# Nanobody substitutions against an ArnR1-like winged helix protein

The target is an ArnR1-like winged helix-turn-helix domain-containing protein from Thermoprotei, possibly represented here by a single domain.

Target sequence: MKKRSRISIIYDILSYIEREGGEVLATRLATATGLAYDRLVKILDELNDKNIVHMIVDERSRRVKITDKGLVLLKRIRDLKDLLKDLGIDIG

The binder is a 122-residue nanobody that starts as: QVQLQESGGGLVQAGGSLRLSCAASGNIFNIKTMGWYRQAPGKEREFVAGIGSNGDTYYADSVKGRFTISRDNAKNTVYLQMNSLKPEDTAVYYCAVSKYWFRGGRDGYQYWGQGTQVTVSS

This is the structural model for those sequences.
């Protein structure tokens, strides 16, 4: 399995949440991004602390919602990835 | 990295009132939900009330109509107004906070206070 950079992991997380309408089950997000659930939760906790996502809890599920700050971050990462690709650079 | 300090506990006659306070300090930027739990001797800790950063409130059935939770964001403090107190309300009351949004859940609190004793005499 190819290891992704931290920024690519965050991009994959935020991009998937956006594609799913802005909110998704954390278990579905783990499957979609190919991350072990415990590792995903640690990353999501960090993003929640920075107000990039909201972690939402009820008695039976953990859901993740992207914030407006998260959408701005996603756009900026996407723009950077596109620029680097045009220069022949893959940030992995 | 979050410290919680409860106050306002004590001894009160049945039918009386107490107001509990809990001040949060430290890295409080990301607190979304604040709440109260209680533990009576020989019983498990149980949820009492919670309040989200959006102002939504949640109550255990046993305290609905008698207890009111509120928060003061400027002081980073949560309050529990306890009215019509009964001997069954005797317990240690614990403040708790969460960095997560609660959409009806009662679990997921990350930081806990030391507790304050409430004793309701008959």
């Amino acid at each position: 399995m190819k290891k992704r950079s931290r920024i690519s992991i965050i991009y994959d997380i935020l991009s998937y949440i956006e594609r799913e309408g802005g909110e998704v089950l954390a278990t579905r997000l783990a499957t979609a991004t190919g991350l072990a659930y415990d590792r995903l939760v640690k990353i999501l906790d960090e993003l929640n602390d920075k107000n990039i996502v909201h972690m939402i809890v009820d008695e039976r599920s953990r859901r993740v919602k992207i914030t407006d700050k998260g959408l701005v971050l996603l756009k900026r990462i996407r723009d950077l990835k596109d620029l680097l690709k045009d220069l022949g650079i893959d940030i992995g | 990295q979050v410290q919680l300090q409860e106050s306002g506990g004590g001894l009160v006659q049945a039918g009386g009132s107490l107001r509990l306070s809990c001040a949060a300090s430290g890295n409080i930027f990301n607190i979304k939900t604040m709440g109260w739990y209680r533990q009576a001797p020989g019983k498990e800790r149980e949820f009492v009330a919670g309040i989200g950063s959006n102002g939504d409130t949640y109550y255990a059935d046993s305290v609905k109509g008698r207890f009111t939770i509120s928060r003061d964001n400027a002081k980073n403090t949560v309050y529990l107004q306890m009215n019509s107190l009964k001997p069954e309300d005797t317990a240690v009351y614990y403040c708790a906070v969460s960095k997560y949004w609660f959409r009806g859940g009662r679990d997921g609190y990350q930081y806990w206070g030391q507790g304050t004793q409430v004793t309701v005499s008959s």

The target site spans helical residues Asp45, Asn48 and Asp49, a strand from His54 to Asp58, loop residue Glu59 and strand residue Arg62. Numbering runs sequentially along each chain, without an antibody scheme.

All structures and binding effects here are model predictions, and experiments might show otherwise. Each trial alters the binder and is compared with the parent sequence, the best design so far.

## Trial 1: Y100G

Binder Tyr100, in CDR3, hydrogen-bonds to target Asp45 and packs against Asn48, Met55 and Val57. Would you expect Y100G to destabilise the complex?

Prediction: Yes, the complex is likely destabilised, and no reliable pose emerges. Glycine offers neither ring nor hydroxyl, which probably removes an anchor.

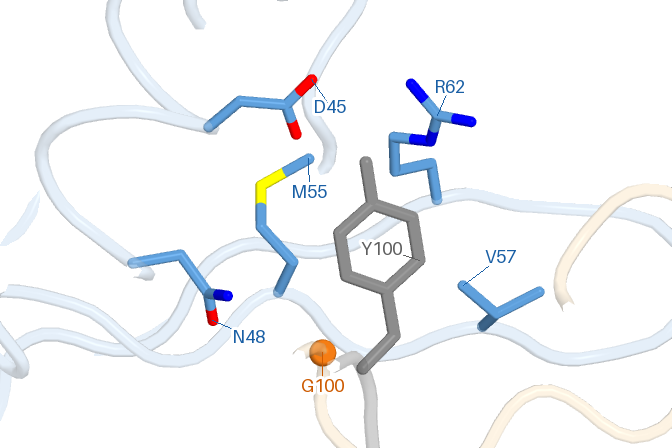
Y100G near target Asp45, Asn48, Met55 and Val57, with the old side chain gray, the new orange and target residues blue. Each close-up shows one of several predicted models, with close polar atoms joined by dashes; the text counts only contacts that most of the models share.

## Trial 2: F29N, K32M and Y100F

In the binder's CDR1, Phe29 has no steady target contact, while Lys32 hydrogen-bonds to target Asn51. Binder Tyr100 bonds to target Asp45. Would you keep the F29N/K32M/Y100F variant or drop it?

Prediction: Drop it; binding is expected to suffer. Its placement is uncertain. Two side chains lose their hydrogen-bonding groups, but no single substitution can be blamed.

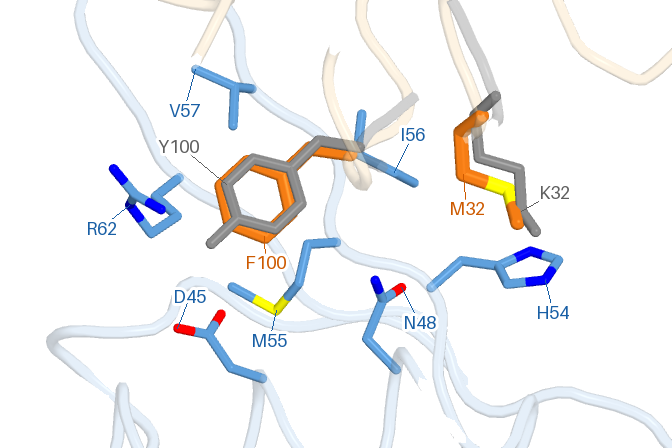
Y100F and K32M with target Asp45, Asn48 and His54.

## Trial 3: N30S, Y100N and W101R

Binder Asn30 bonds to the backbone of target Asp49. Next to Tyr100, binder Trp101 hydrogen-bonds to target His54, packs against His54 and Ile56, and pairs backbones with Met55 and Val57. Would N30S, Y100N and W101R hurt the binder's grip?

Prediction: Yes, they would likely weaken binding, leaving no dependable pose. Trading two aromatics for polar residues may cost packing, though the effects cannot be separated.

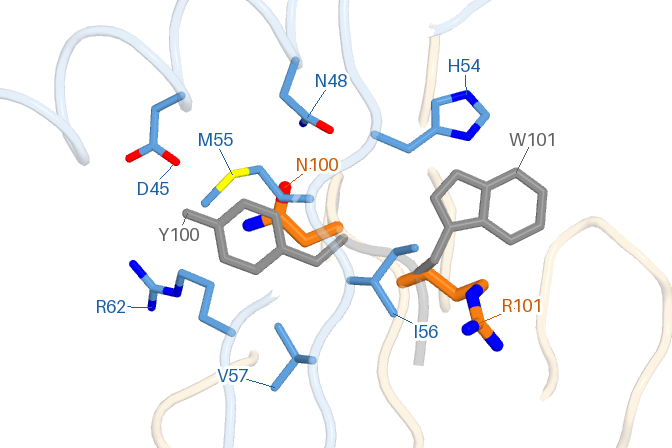
Y100N and W101R with target Asp45 and His54 through Val57.

## Trial 4: R106G

Binder Arg106, in CDR3, makes no lasting contact with the target. If you introduce R106G, does binding go down?

Prediction: No, modelled binding goes up, and R106G joins the parent sequence. Gly106 grazes target Val57, Asp58 and Glu59. Shedding a bulky side chain may let the loop settle closer.

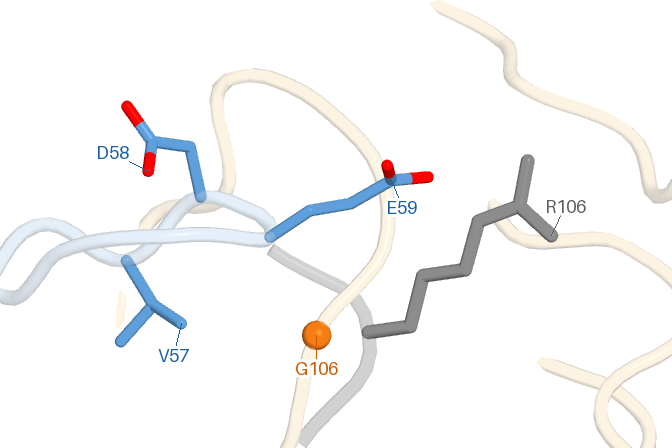
R106G beside target Val57, Asp58 and Glu59.

## Trial 5: W101I

In this parent, binder Trp101 packs against target His54 and Ile56 and shares backbone hydrogen bonds with Met55 and Val57. Is complex formation favoured or disfavoured by W101I?

Prediction: Favoured in the model, so W101I is carried forward. Ile101 keeps all these contacts. Beta-branched residues prefer an extended backbone, which may suit pairing with the target strand.

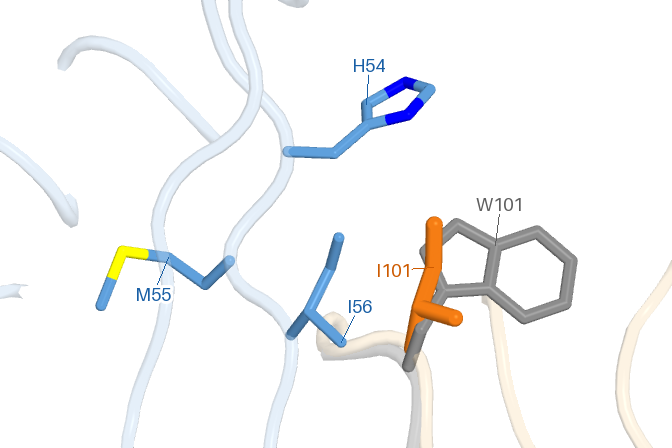
W101I beside target His54, Met55 and Ile56.

## Trial 6: N30Q, F102I and G104P

Binder Asn30 rests against target Asp49 and binder Phe102 against target Val57, while Gly104 has no steady partner. Is the N30Q/F102I/G104P variant worth synthesizing for tighter binding?

Prediction: Yes, it likely binds more tightly, and all three substitutions are retained. Gln30 and Ile102 keep the old partners, and Pro104 brushes target Glu59. Binder Tyr100 gains packing with target Asn48. Binder Arg103 gains packing with target Asp58 but loses a salt bridge to Glu23, and binder Gly105 loses a backbone bond to Glu59. Proline may stiffen the loop, but the credit belongs to the set.

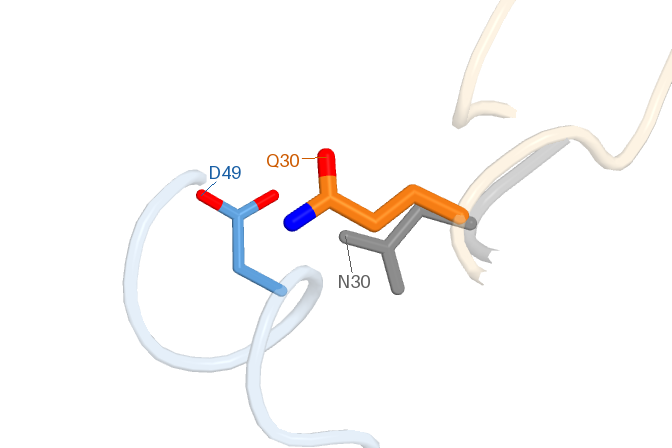
N30Q beside target Asp49.

## Trial 7: G105H

Binder Gly105 lightly touches target Asp58 and Glu59. Would you expect G105H to destabilise the complex?

Prediction: Yes, the complex is likely destabilised. His105 finds no steady partner. The loop may need a backbone shape that glycine adopts most easily.

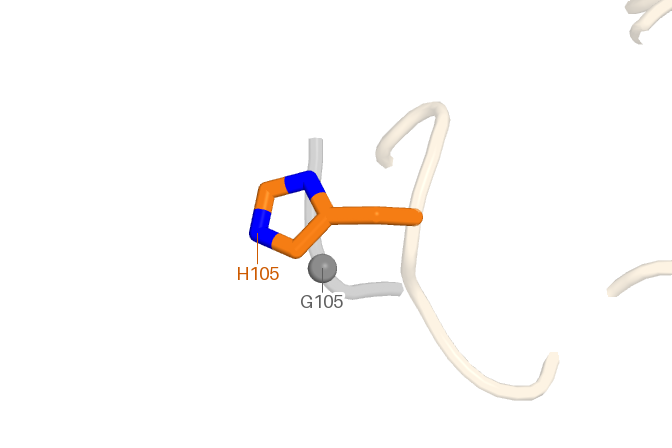
G105H, with no target residue near enough to draw.

## Trial 8: Y100F

Binder Tyr100 still bonds to target Asp45 and packs against Asn48, Met55 and Val57. Would you keep a variant with Y100F alone or drop it?

Prediction: Drop it; computed binding suffers. Phe100 preserves the packing but loses the hydrogen bond, and a new salt bridge from binder Asp107 to target Arg62 does not compensate. The hydroxyl itself appears to matter.

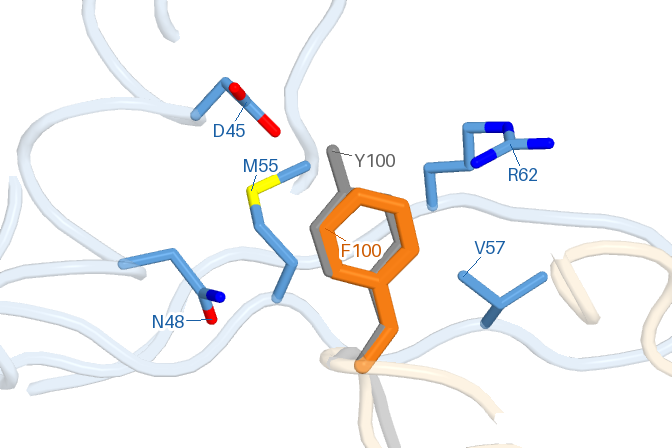
Y100F with target Asp45, Asn48, Met55, Val57 and Arg62.

## Trial 9: Y100N

Binder Tyr100 reaches target Asp45 with its hydroxyl while lying against Asn48, Met55 and Val57. Would Y100N hurt the binder's grip?

Prediction: Yes, it is expected to weaken binding greatly. Asn100 touches only Met55 and Val57, and the pose shifts. Binder Lys99 loses its salt bridge to target Asp45, and binder Arg103 loses its hold on Val57 and Asp58. Binder Gln30 gains contact with target Asn51, but binder Asp107 nears the like-charged Glu59. A short polar group apparently cannot replace tyrosine's reach and bulk.

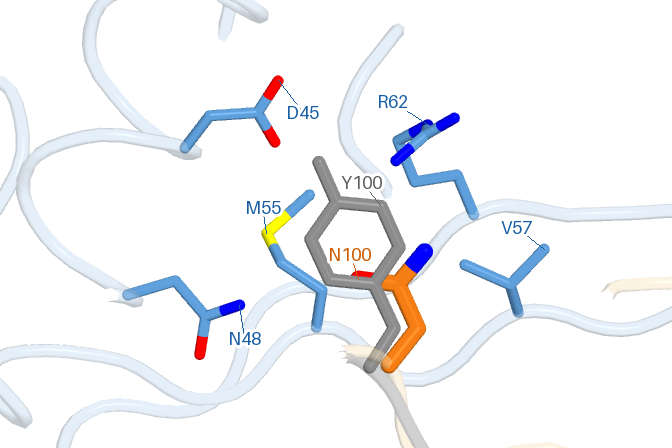
Y100N with target Asp45, Asn48, Met55 and Val57.

## Trial 10: I28T

Binder Ile28, in CDR1, has no regular contact with the target. If you introduce I28T, does binding go down?

Prediction: No, it should hold about steady, and the parent stays. Thr28 also lacks a partner, probably explaining the tolerance. Binder Gln30 gains a bond to the backbone of target Asp49 without clear benefit.

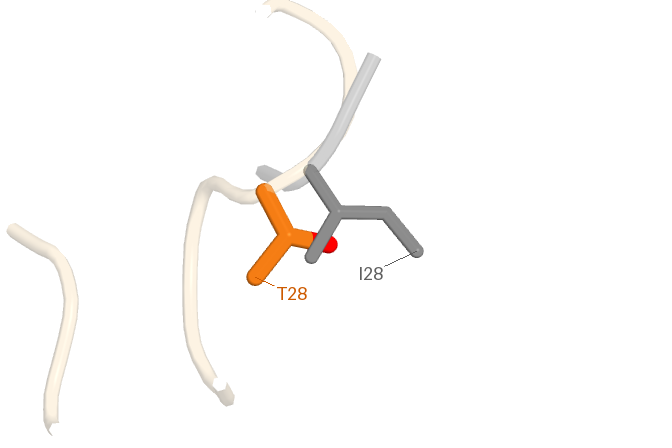
I28T, with no target residue within drawing range.

## Trial 11: K99R

Binder Lys99 forms salt bridges with target Asp45 and Asp49 and a backbone hydrogen bond to Asn48. Is complex formation favoured or disfavoured by K99R?

Prediction: Neither; modelled formation is about the same, so Lys99 remains. Arg99 keeps these interactions and adds packing against Asp49. Either positive side chain seems to satisfy the acidic pair.

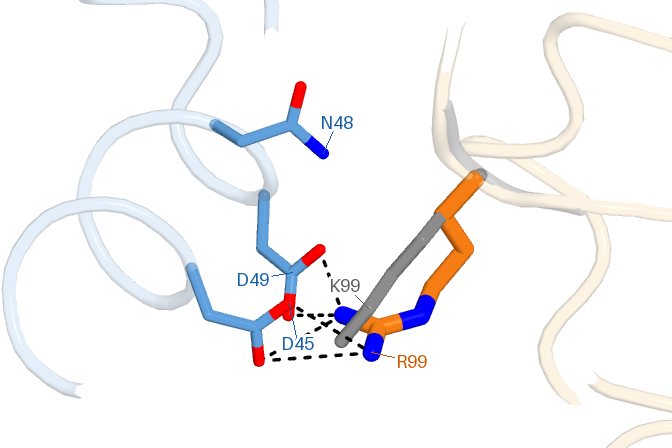
K99R with target Asp45, Asn48 and Asp49.

## Trial 12: I101M

Binder Ile101 lies against target His54 and Ile56, pairing backbones with Met55 and Val57. Is I101M worth synthesizing for tighter binding?

Prediction: No, it probably binds worse. Met101 makes the same contacts, so they do not explain the loss. A flexible, unbranched side chain may support the extended backbone less well.

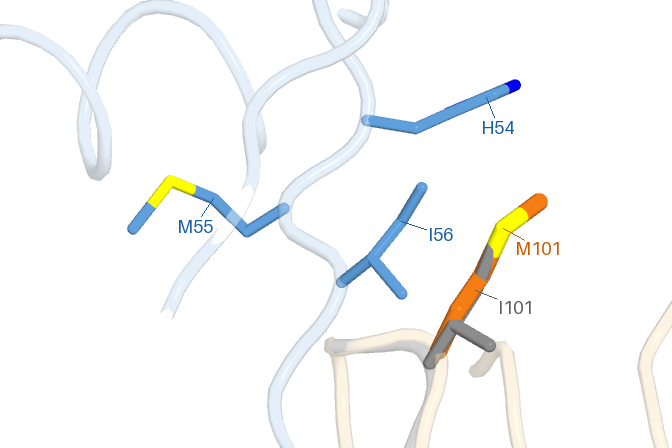
I101M beside target His54, Met55 and Ile56.

## Trial 13: Y58F

Binder Tyr58, in CDR2, has no steady target contact. Would you expect Y58F to destabilise the complex?

Prediction: No, the complex is likely stabilised, and Y58F enters the parent sequence. Phe58 makes no steady contact either, leaving the gain unexplained.

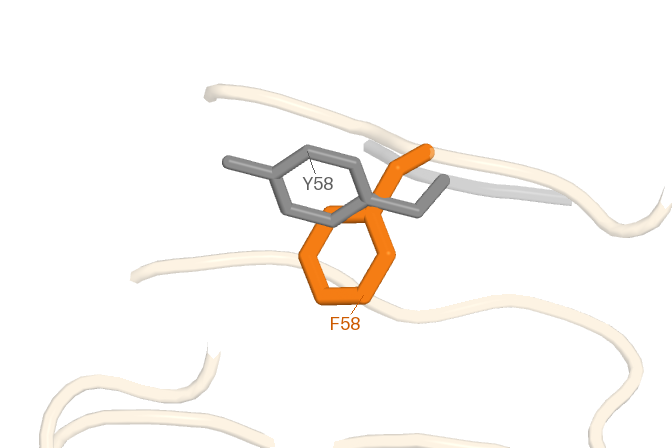
Y58F, with no target residue close enough to show.

## Trial 14: Y100N, I101N and G106R

Binder Tyr100 bonds to target Asp45, Ile101 packs against the target strand, and Gly106 skims Val57 through Glu59. Would you keep the Y100N/I101N/G106R variant or drop it?

Prediction: Drop it; predicted binding suffers badly, with no trustworthy pose. Y100N was already costly alone, and G106R reverses an earlier gain. The share due to I101N is unknown.

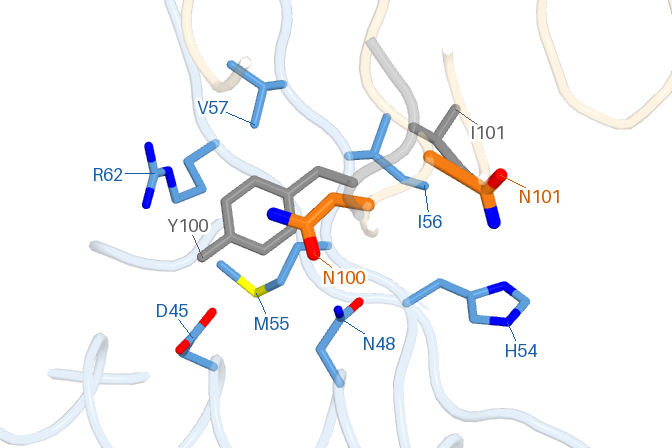
Y100N and I101N with target Asp45 and His54 through Val57.

## Trial 15: I101V, I102P and P104R

Binder Ile101 packs against target His54 and Ile56, Ile102 meets Val57, and Pro104 grazes Asp58 and Glu59. Would I101V, I102P and P104R hurt the binder's grip?

Prediction: Yes, they would likely weaken binding sharply, and the pose becomes uncertain. Proline at 102 could distort the paired backbone, but no substitution here is tested alone.

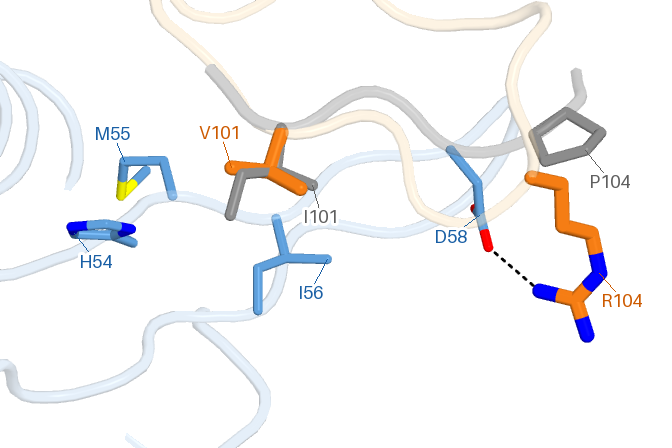
I101V and P104R with target His54, Ile56 and Asp58.

## Trial 16: I101L, R103L and G105A

Binder Ile101 and Arg103 both pack against target Ile56 and bond to the backbone of Val57. Arg103 also meets target Asp58, which Gly105 brushes. If you introduce I101L, R103L and G105A, does binding go down?

Prediction: Yes, computed binding drops steeply, with no convincing pose. Lost beta-branching, charge or loop freedom could each contribute.

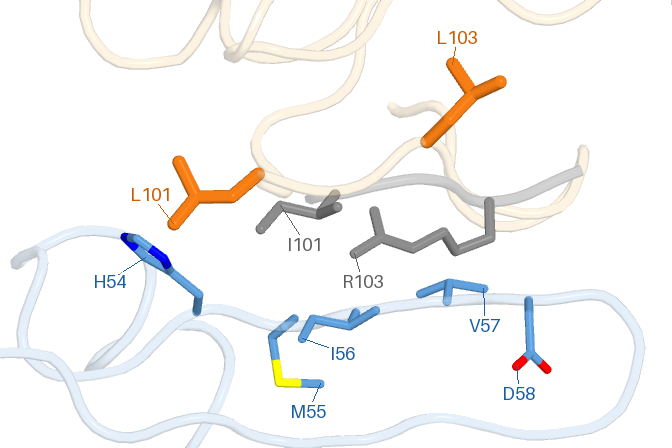
I101L and R103L with target His54 through Asp58.

## Trial 17: G105A

Binder Gly105 makes glancing contact with target Asp58 and Glu59. Is complex formation favoured or disfavoured by G105A alone?

Prediction: Strongly disfavoured in the model. Ala105 brushes only Glu59, binder Arg103 stops packing against target Asp58, and binder Lys99 stops packing against Asp49. Alanine costs more than the larger histidine did, suggesting that backbone shape matters more than size. This substitution could account for much of the loss in trial 16.

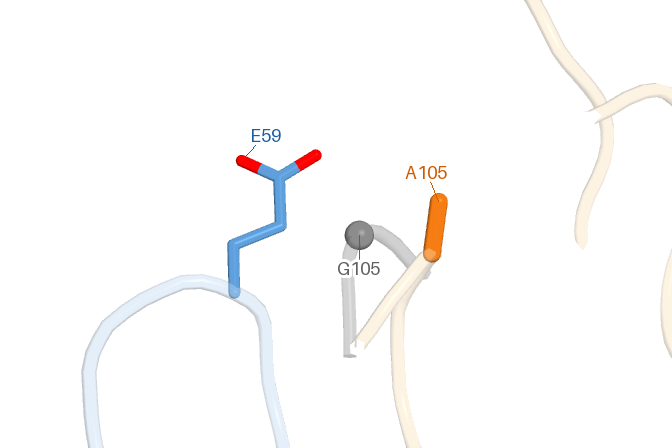
G105A beside target Glu59.

## The resulting design

The best design comes from trial 13 and carries N30Q, Y58F, W101I, F102I, G104P and R106G. It is predicted to bind far better than the start, with a confidently modelled interface.

Final sequence: QVQLQESGGGLVQAGGSLRLSCAASGNIFQIKTMGWYRQAPGKEREFVAGIGSNGDTFYADSVKGRFTISRDNAKNTVYLQMNSLKPEDTAVYYCAVSKYIIRPGGDGYQYWGQGTQVTVSS

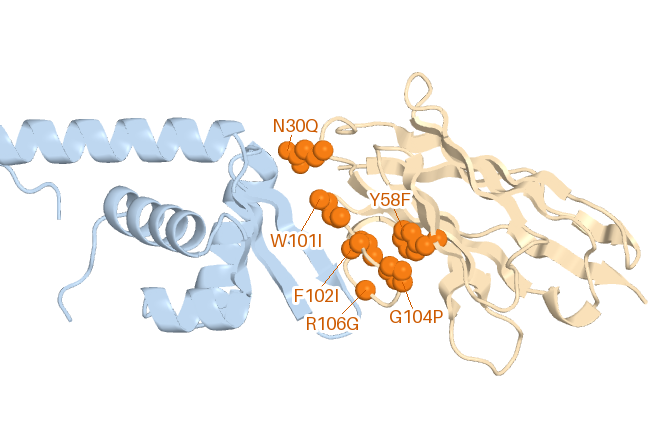
The final complex, with the target pale blue, the binder pale orange and side chains that differ from the start as orange spheres.

## What this target wants from a binder

The predictions favour a CDR3 that pairs with the target strand, bonding to the Met55 and Val57 backbone through binder positions 101 and 103. Isoleucine suits 101 better than tryptophan or methionine. Binder Ile102 covers target Val57, and Arg103 packs against Ile56 and Asp58, though neither position is varied alone.

At the acidic helix, the predictions favour lysine or arginine at binder position 99, facing target Asp45 and Asp49. Position 100 calls for tyrosine, with a ring for packing and a hydroxyl for Asp45. From CDR1, binder Gln30 bonds to the backbone of target Asp49 and Lys32 rests against His54.

Glycine is preferred at binder positions 105 and 106, and phenylalanine at 58 helps for unclear reasons. The modelled results argue against shrinking Tyr100 or removing its hydroxyl, adding a side chain at 105, or restoring arginine at 106.